# A minibinder for V-type ATP synthase subunit F

The target was V-type ATP synthase subunit F from Bacillota.

Target sequence: MYKVAVIGDNESICGYAALGLETYPVNSAERGKEILRQMVSSDFVIIYITEALAALISEEIERYQDRSRPALILIPGISGNTGMGKRNVKRSVERAVGSDILDLK

Starting minibinder: DEEEEIIYILKLLIMLRFTMDYLKEQEERKEKAKNGEYLEAVAEFARHMAERTREAARKISSEELERALLRFEEDAQREADAFFDDDQ

The predicted pose of the binder on its target:
């Protein structure tokens, strides 16, 4: 069984619970570091982190990037939150809706 | 609600794109820090997400998807305008 988590601001991540993902809303760098440390010691395969939170805890994320697991994947926030992910929201939508994704049969 | 379903699809597409980019980066590096078992699990999750995305997209007419993308772009532009260019 694959354990997948999403960490970030509540508005950006709340919809992912409908996908069966464990969502962990985080509003501070201190909380983000604590949760990330707990999760890298667990059986998670993937931890998705919003870019806004990742900018606040970049050193902690780098600490775990070289580990054999889990996959730490940054995703943009899309529900009105501000941050570096917002700069690329238009590009992210164009990339996400590109025909090559729909061709992944 | 149709709008909620379209936003759901957009979030799936974003997550899928970034997951696929991660997999391509790992394959190019031949990186051994992430072992093959975990990379295979990430790929299997990505395939599962792609299937769910295609099934959801089949339920939505192209017109509805276009409207959702336009709204998404408008919201993104509004956020970018609020965030960028003020201090330049």

All structures here were computed, not measured, so every effect on binding is a prediction.

## Aromatic side chains and the target's strands

The first trial, p.Leu13Ile + p.Leu16Ala + p.Tyr22Asn, was strongly disfavored by the calculation relative to the starting design. No reliable binding arrangement emerged. Neither leucine had steadily touched the target, but binder Tyr22 had rested on target Ala71 and Ile73, a nonpolar patch that a small amide would probably cover poorly.

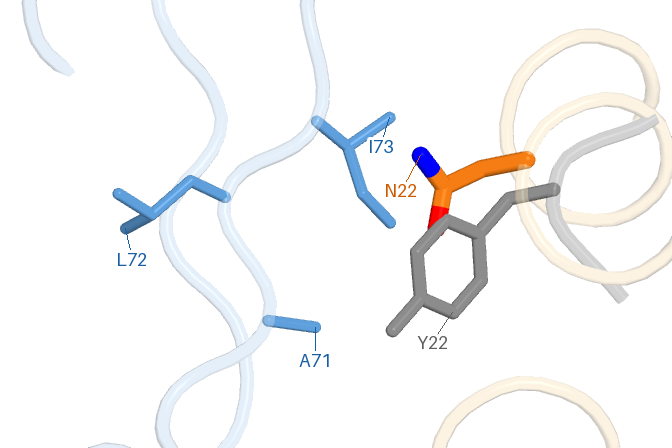
Close-up of p.Tyr22Asn with target Ala71, Leu72 and Ile73, showing the old side chain in gray, the new in orange and target residues in blue. These views use one predicted model apiece and draw its polar contacts as dashes; the discussion ignores those that don't recur across predictions.

The calculation also disfavored p.Phe18Asp + p.Asp21Glu + p.Phe45Ala + p.Phe72Ile, and left its placement uncertain. Binder Phe45 had lain against target Val4, Leu21, Ile46 and Tyr48, Phe18 had met target Pro76, and Asp21 had formed a salt bridge with target Arg95. Losing the interface rings plausibly removed too much hydrophobic surface.

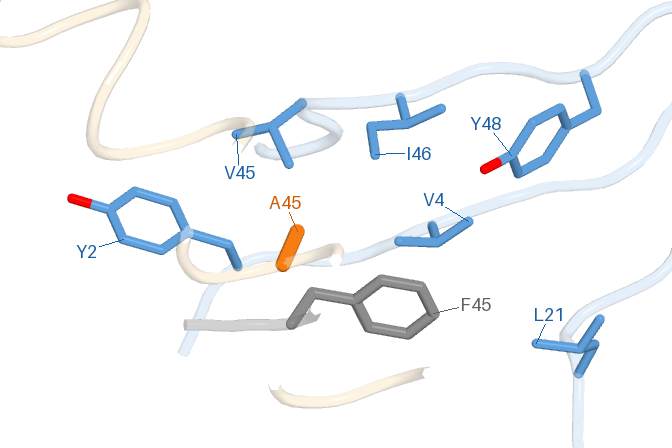
The p.Phe45Ala substitution beside target Val4, Leu21, Ile46 and Tyr48.

Next, p.Leu12Ile + p.Glu44Phe + p.Arg52Trp + p.Leu69Ile was disfavored, again without a dependable complex. Binder Glu44 had hydrogen-bonded to target Tyr2, and Arg52 to the backbone of target Leu19, which Leu12 also touched. Phenylalanine cannot make the first bond, and rigid tryptophan might not have reached the second.

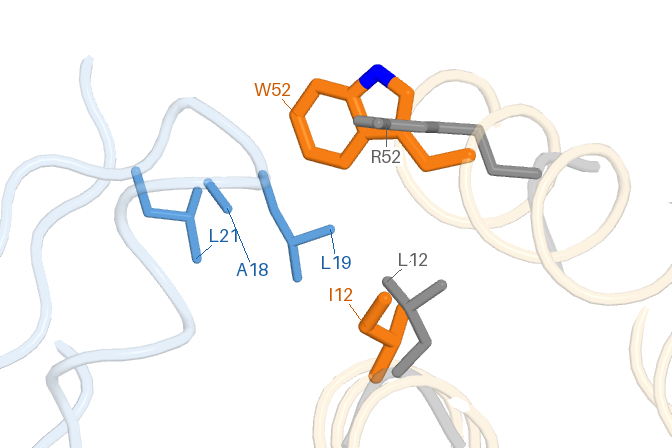
The p.Arg52Trp and p.Leu12Ile substitutions near target Ala18, Leu19 and Leu21.

## The two flanks of the interface

The combination p.Lys11Leu + p.Arg17Tyr + p.Tyr38Leu was favored by the calculation and became the current lead. The binder shifted, and its position 11 exchanged target Ile78 for Gly15 while keeping Tyr16. Binder Arg17 had sat near the like charge of target Arg95, whereas Tyr17 met target Ser92. Binder Leu38 gave up a hydrogen bond to target Arg69, but still touched it and Val45, and added Ala71. Less repulsion and better nonpolar fit may both have helped.

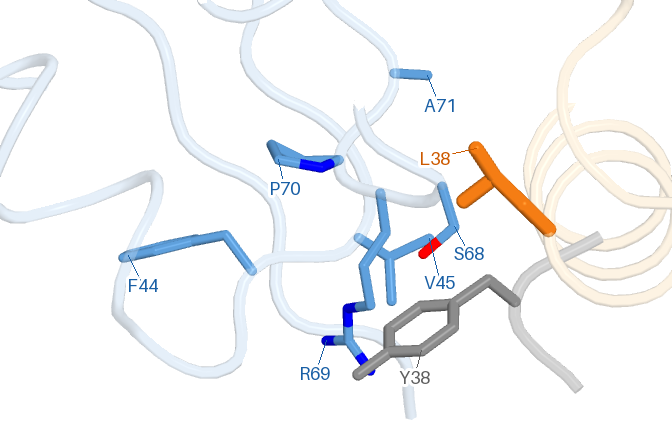
The p.Tyr38Leu substitution among target Val45, Arg69, Pro70 and Ala71.

With p.Tyr8Phe + p.Leu10Pro + p.Glu44Asp + p.Glu64Arg, the calculation had no real preference, and the current lead stayed. In a shifted complex, binder Phe8 touched target Ala18 as well as Leu19, Pro10 met target Leu102, and Asp44 kept the bond to target Tyr2. Proline's tendency to disturb helices may have offset any gain.

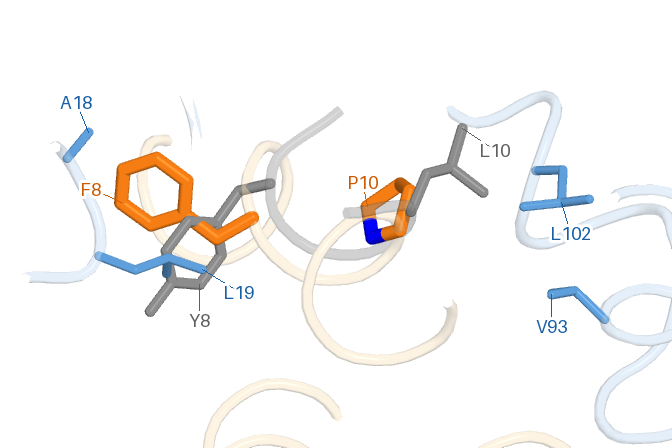
The p.Tyr8Phe and p.Leu10Pro substitutions with target Ala18, Leu19, Val93 and Leu102.

The set p.Leu11Met + p.Tyr17Trp + p.Leu38Phe + p.Asp75Ile was disfavored. Binder Met11 added target Ile78, Trp17 moved from target Ser92 to Ala96, and Phe38 added target Pro70. However, the binder shifted and lost Ala41's contact and Glu44's hydrogen bond with target Tyr2. The larger side chains may have gained surface at the expense of overall fit.

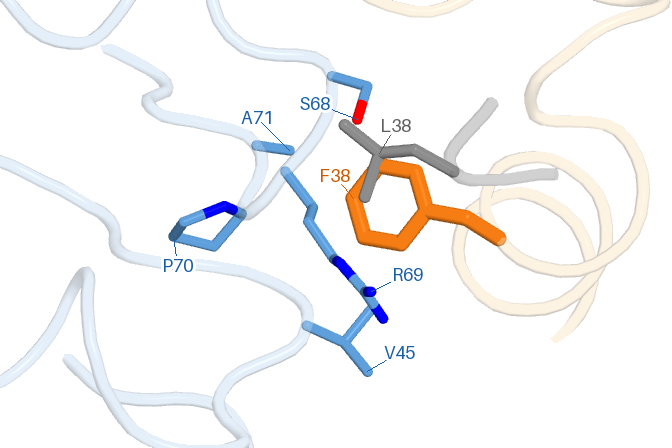
The p.Leu38Phe substitution beside target Val45, Arg69, Pro70 and Ala71.

The calculation was indifferent to p.Glu44Met + p.Glu64Phe + p.Asp75Glu, which was set aside. Binder Met44 still touched target Tyr2, without the hydrogen bond, and position 64, previously free, reached target Ile101. A shift also brought binder Glu3 into a salt bridge with target Lys86. Gains and losses seemed to cancel.

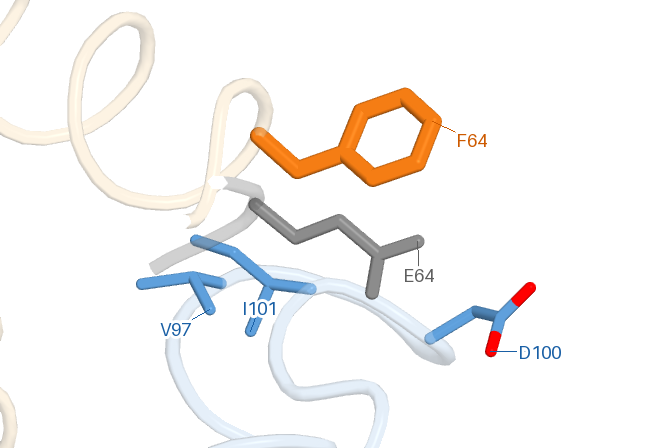
The p.Glu64Phe substitution near target Val97, Asp100 and Ile101.

## The central face and its neighboring helices

The trial of p.Leu13Met + p.Tyr17His + p.Tyr22Ile + p.Ala68Lys was heavily disfavored, and no trustworthy complex formed in the model. In the current lead, binder Leu13 had touched target Ala96, and Tyr17 target Ser92. Isoleucine kept position 22 hydrophobic, so perhaps target Ala71 and Ile73 needed a ring's flat shape too.

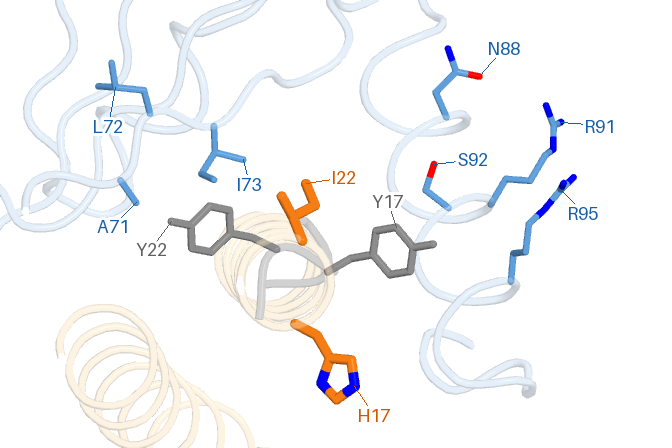
The p.Tyr22Ile and p.Tyr17His substitutions with target Ala71, Ile73, Ser92 and Arg95.

The calculation disfavored p.Leu10Met + p.Tyr22Phe + p.Phe45Asn + p.Arg52Ser. Binder Phe22 preserved the contacts with target Ala71 and Ile73, and Met10 reached target Val89 and Leu102. But Asn45 kept only target Ile46, losing Val4 and Tyr48, and short Ser52 lost the bond to target Leu19's backbone. Those losses offered the likeliest explanation.

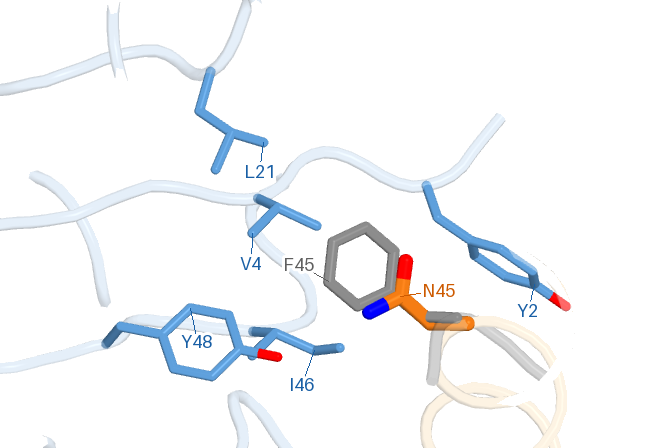
The p.Phe45Asn substitution amid target Val4, Leu21, Ile46 and Tyr48.

Then p.Tyr8His + p.Leu12Glu + p.Met15Trp + p.Tyr22Leu was sharply disfavored, with the binder's position unresolved. Binder Met15 had fitted among target Tyr16, Leu21 and Tyr48, where tryptophan may have been too bulky. Position 12 also acquired a charge beside target Leu19, and position 22 again lost its ring.

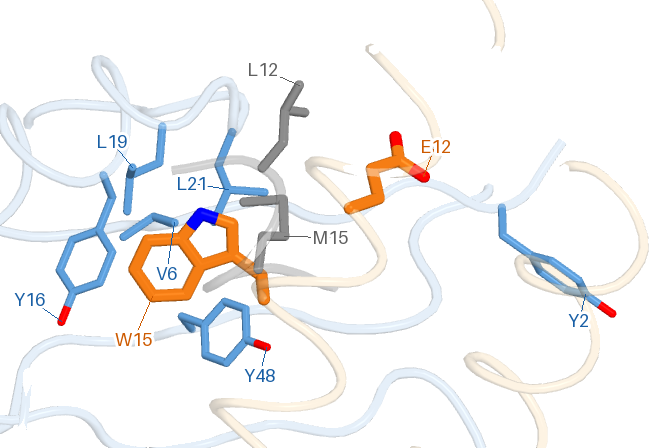
The p.Met15Trp and p.Leu12Glu substitutions near target Tyr16, Leu19, Leu21 and Tyr48.

For p.Leu13Ala + p.Tyr22Gln + p.Asn35Lys + p.Arg71Gln, the calculation was strongly unfavorable and found no convincing placement. Binder Asn35 had only grazed target Ser68, and Arg71 had no steady partner. Suspicion therefore fell on shortening binder Leu13 beside target Ala96 and putting polar Gln22 against target Ala71 and Ile73.

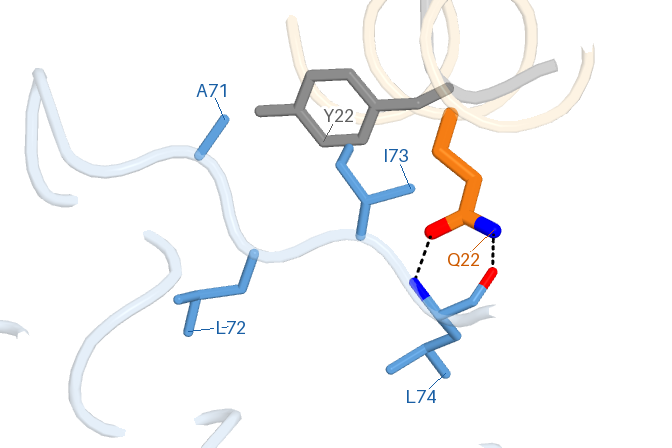
The p.Tyr22Gln substitution beside target Ala71, Leu72 and Ile73.

The combination p.Leu12Lys + p.Leu13Tyr + p.Val42Ala + p.Ala68Arg was disfavored by a wide margin, also without a reliable complex. Binder Leu12, Leu13 and Val42 had touched target Leu19, Ala96 and Ile46, respectively, so charge, bulk or a cavity could each have hurt. Binder Ala68 had no steady contact to explain its part.

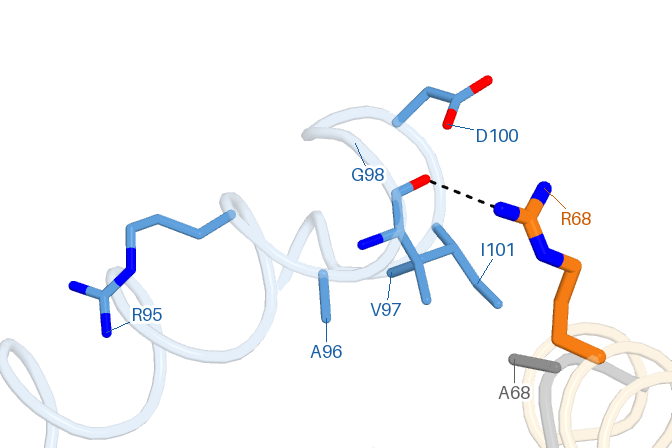
The p.Ala68Arg substitution with target Ala96, Val97, Asp100 and Ile101.

## The first helix and the surfaces around it

The calculation neither favored nor disfavored p.Leu12Phe + p.Tyr17Ser + p.Phe18Tyr, so the current lead stood. Binder Phe12 still met target Leu19, Ser17 hydrogen-bonded to target Ser92, and Tyr18 added target Ile75 and Asn88 to Pro76. Position 17 apparently could do without a ring in this setting.

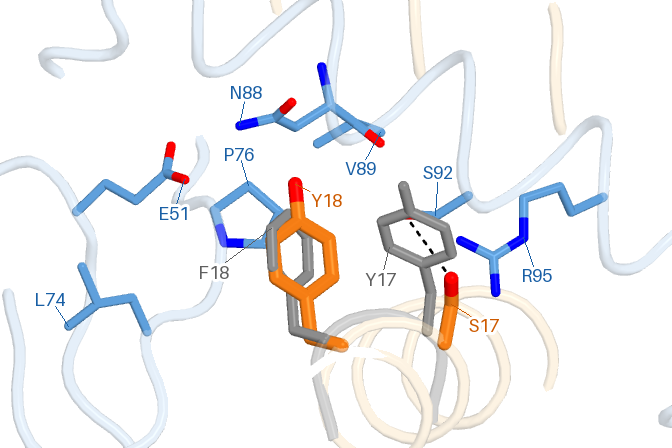
The p.Phe18Tyr and p.Tyr17Ser substitutions near target Pro76, Asn88 and Ser92.

The set p.Tyr8Glu + p.Ile14Leu + p.Met15Leu + p.Glu64Lys was favored and became the current lead. Binder Leu14 kept target Pro76 and traded Val89 for Ile78, while Leu15 kept target Tyr16 and Tyr48 and traded Leu21 for Ile75. Binder Glu8 still touched target Leu19, and Lys64 had no steady partner. As the binder shifted, its Leu10 settled against target Val89 and Val93 and its Tyr17 against target Val97, though Glu44's bond to target Tyr2 disappeared. The leucines may have seated the helix better.

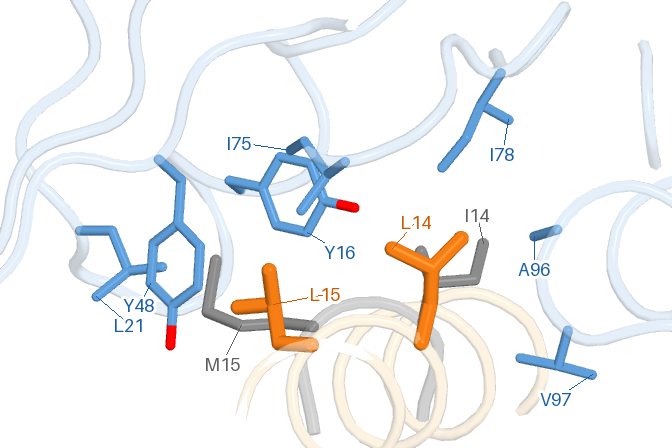
The p.Ile14Leu and p.Met15Leu substitutions among target Tyr16, Tyr48, Ile75 and Ile78.

The calculation strongly disfavored p.Leu15His + p.Tyr17Trp + p.Tyr22Pro + p.Phe72Thr and could not place it securely. Histidine brought polarity where binder Leu15 had met target Tyr16, Tyr48 and Ile75. Proline removed the ring facing target Ala71 and Ile73, and could also have distorted the binder's helix.

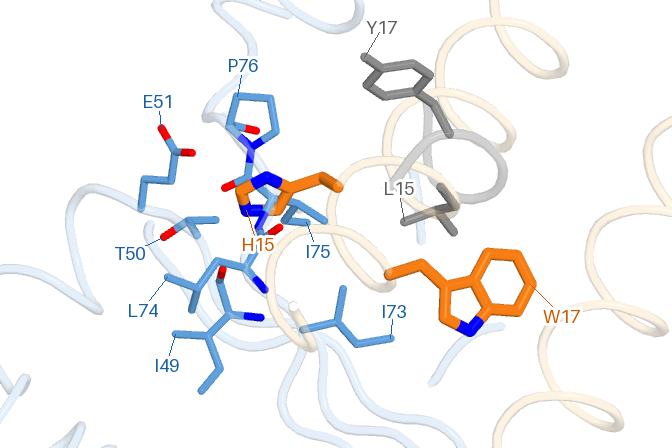
The p.Tyr17Trp and p.Leu15His substitutions, with the variant overlaid on the earlier design's pose, near target Ile73, Ile75 and Pro76.

The trial of p.Glu3Arg + p.Leu12Gln + p.Phe18Met came out about even in the calculation and was not retained. Binder position 3 lost contact with target Lys86, Gln12 still touched target Leu19, and Met18 met target Ile75 as well as Pro76. A flexible nonpolar chain seemed an adequate substitute for that ring.

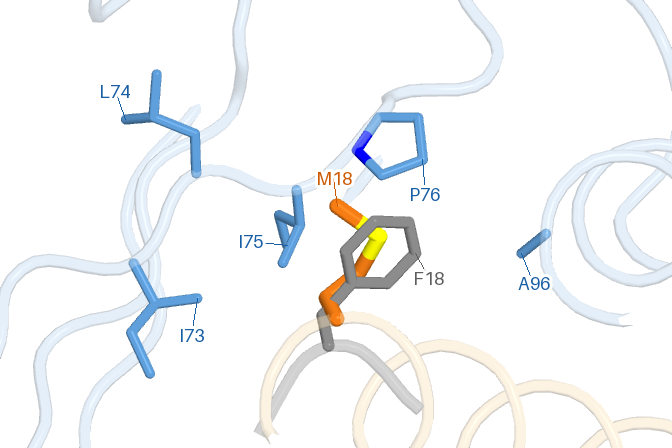
The p.Phe18Met substitution beside target Ile75, Pro76 and Ala96.

Next, p.Leu12Gly + p.Ala41Ile + p.Ser62Asp + p.Arg71Lys was favored by the calculation and became the current lead. Binder Ile41 reached target Val45 as well as Tyr2, plausibly filling space that alanine had left. Binder Gly12 only brushed target Leu19, while Glu8 gained target Ala18 and Leu11 gained target Met84. Binder Asp62 and Lys71 made little or no contact, and no substitution could be credited alone.

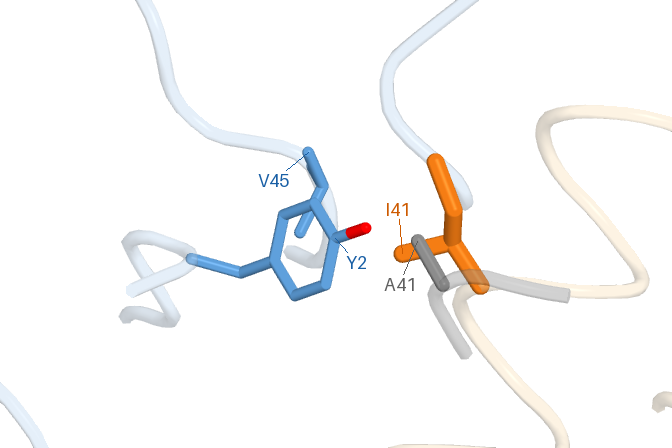
The p.Ala41Ile substitution with target Tyr2 and Val45.

The combination p.Leu11Thr + p.Leu14Trp + p.Met49Ile + p.Leu65Ile was strongly disfavored. Binder Thr11 kept target Tyr16 and gained Ile78, but lost Gly15, Leu19, Met84 and Val89. Binder Trp14 hydrogen-bonded to the backbone of target Pro76 but left Val93. Binder Ile65 lost target Leu104 and only skimmed Ile101, and Leu15 lost target Ile75. New polar contacts from binder Lys32 and Lys34 apparently did not compensate for the lost hydrophobic fit.

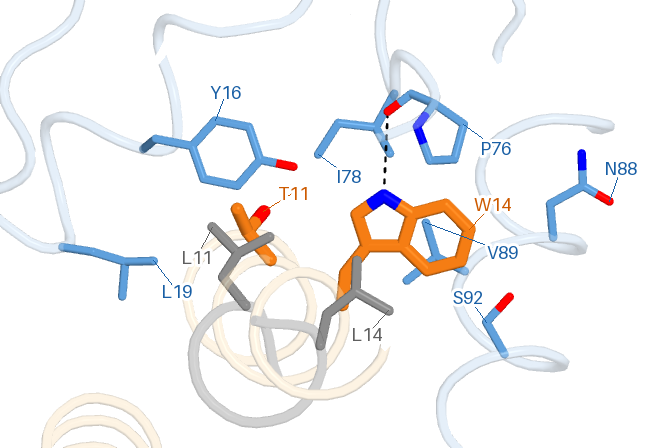
The p.Leu14Trp and p.Leu11Thr substitutions near target Tyr16, Leu19, Pro76, Ile78 and Val89.

## The interface as a whole

The best design combined the substitution sets that introduced binder Leu11, Leu15 and Ile41. The calculation favored it strongly over the start and modeled its interface with confidence.

Final minibinder: DEEEEIIEILLGLLLLYFTMDYLKEQEERKEKAKNGELLEIVAEFARHMAERTREAARKISDEKLERALLKFEEDAQREADAFFDDDQ

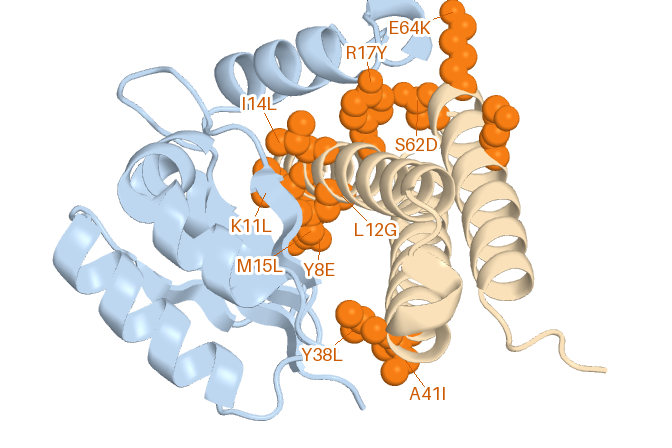
The whole final complex, with the target pale blue, the binder pale orange and side chains that differ from the start as orange spheres.

The predictions favored a broad hydrophobic face. On the binder's first helix, Leu11 and Leu15 covered target Tyr16 and its surroundings, while Leu10, Leu13 and Leu14 met target Val93. Uncharged Tyr17 lay against target Ala96 and Val97, and position 18 accepted phenylalanine, tyrosine or methionine beside target Pro76.

They also favored aromatic rings at binder position 22, against target Ala71 and Ile73, and at 45, against target Val4, Leu21, Ile46 and Tyr48. Aliphatic Leu38, Ile41 and Val42 covered target Val45 and Ile46, and Leu65 met target Ile101 and Leu104. Polar support came from binder Thr19 bonding to target Tyr48, Arg52 to the backbone of target Ala18 and Leu19, and Lys64 pairing with target Asp103. Binder positions 8 and 44 appeared tolerant, as did 12, although charged residues there occurred only in disfavored designs.

Because substitutions always came in groups, the warnings remained inferences. The predictions argued against removing the rings at binder positions 22 and 45, replacing Leu13 or Arg52, putting a polar residue at 11 or a bulky ring at 14 or 15, and placing a positive charge at 17 near target Arg95.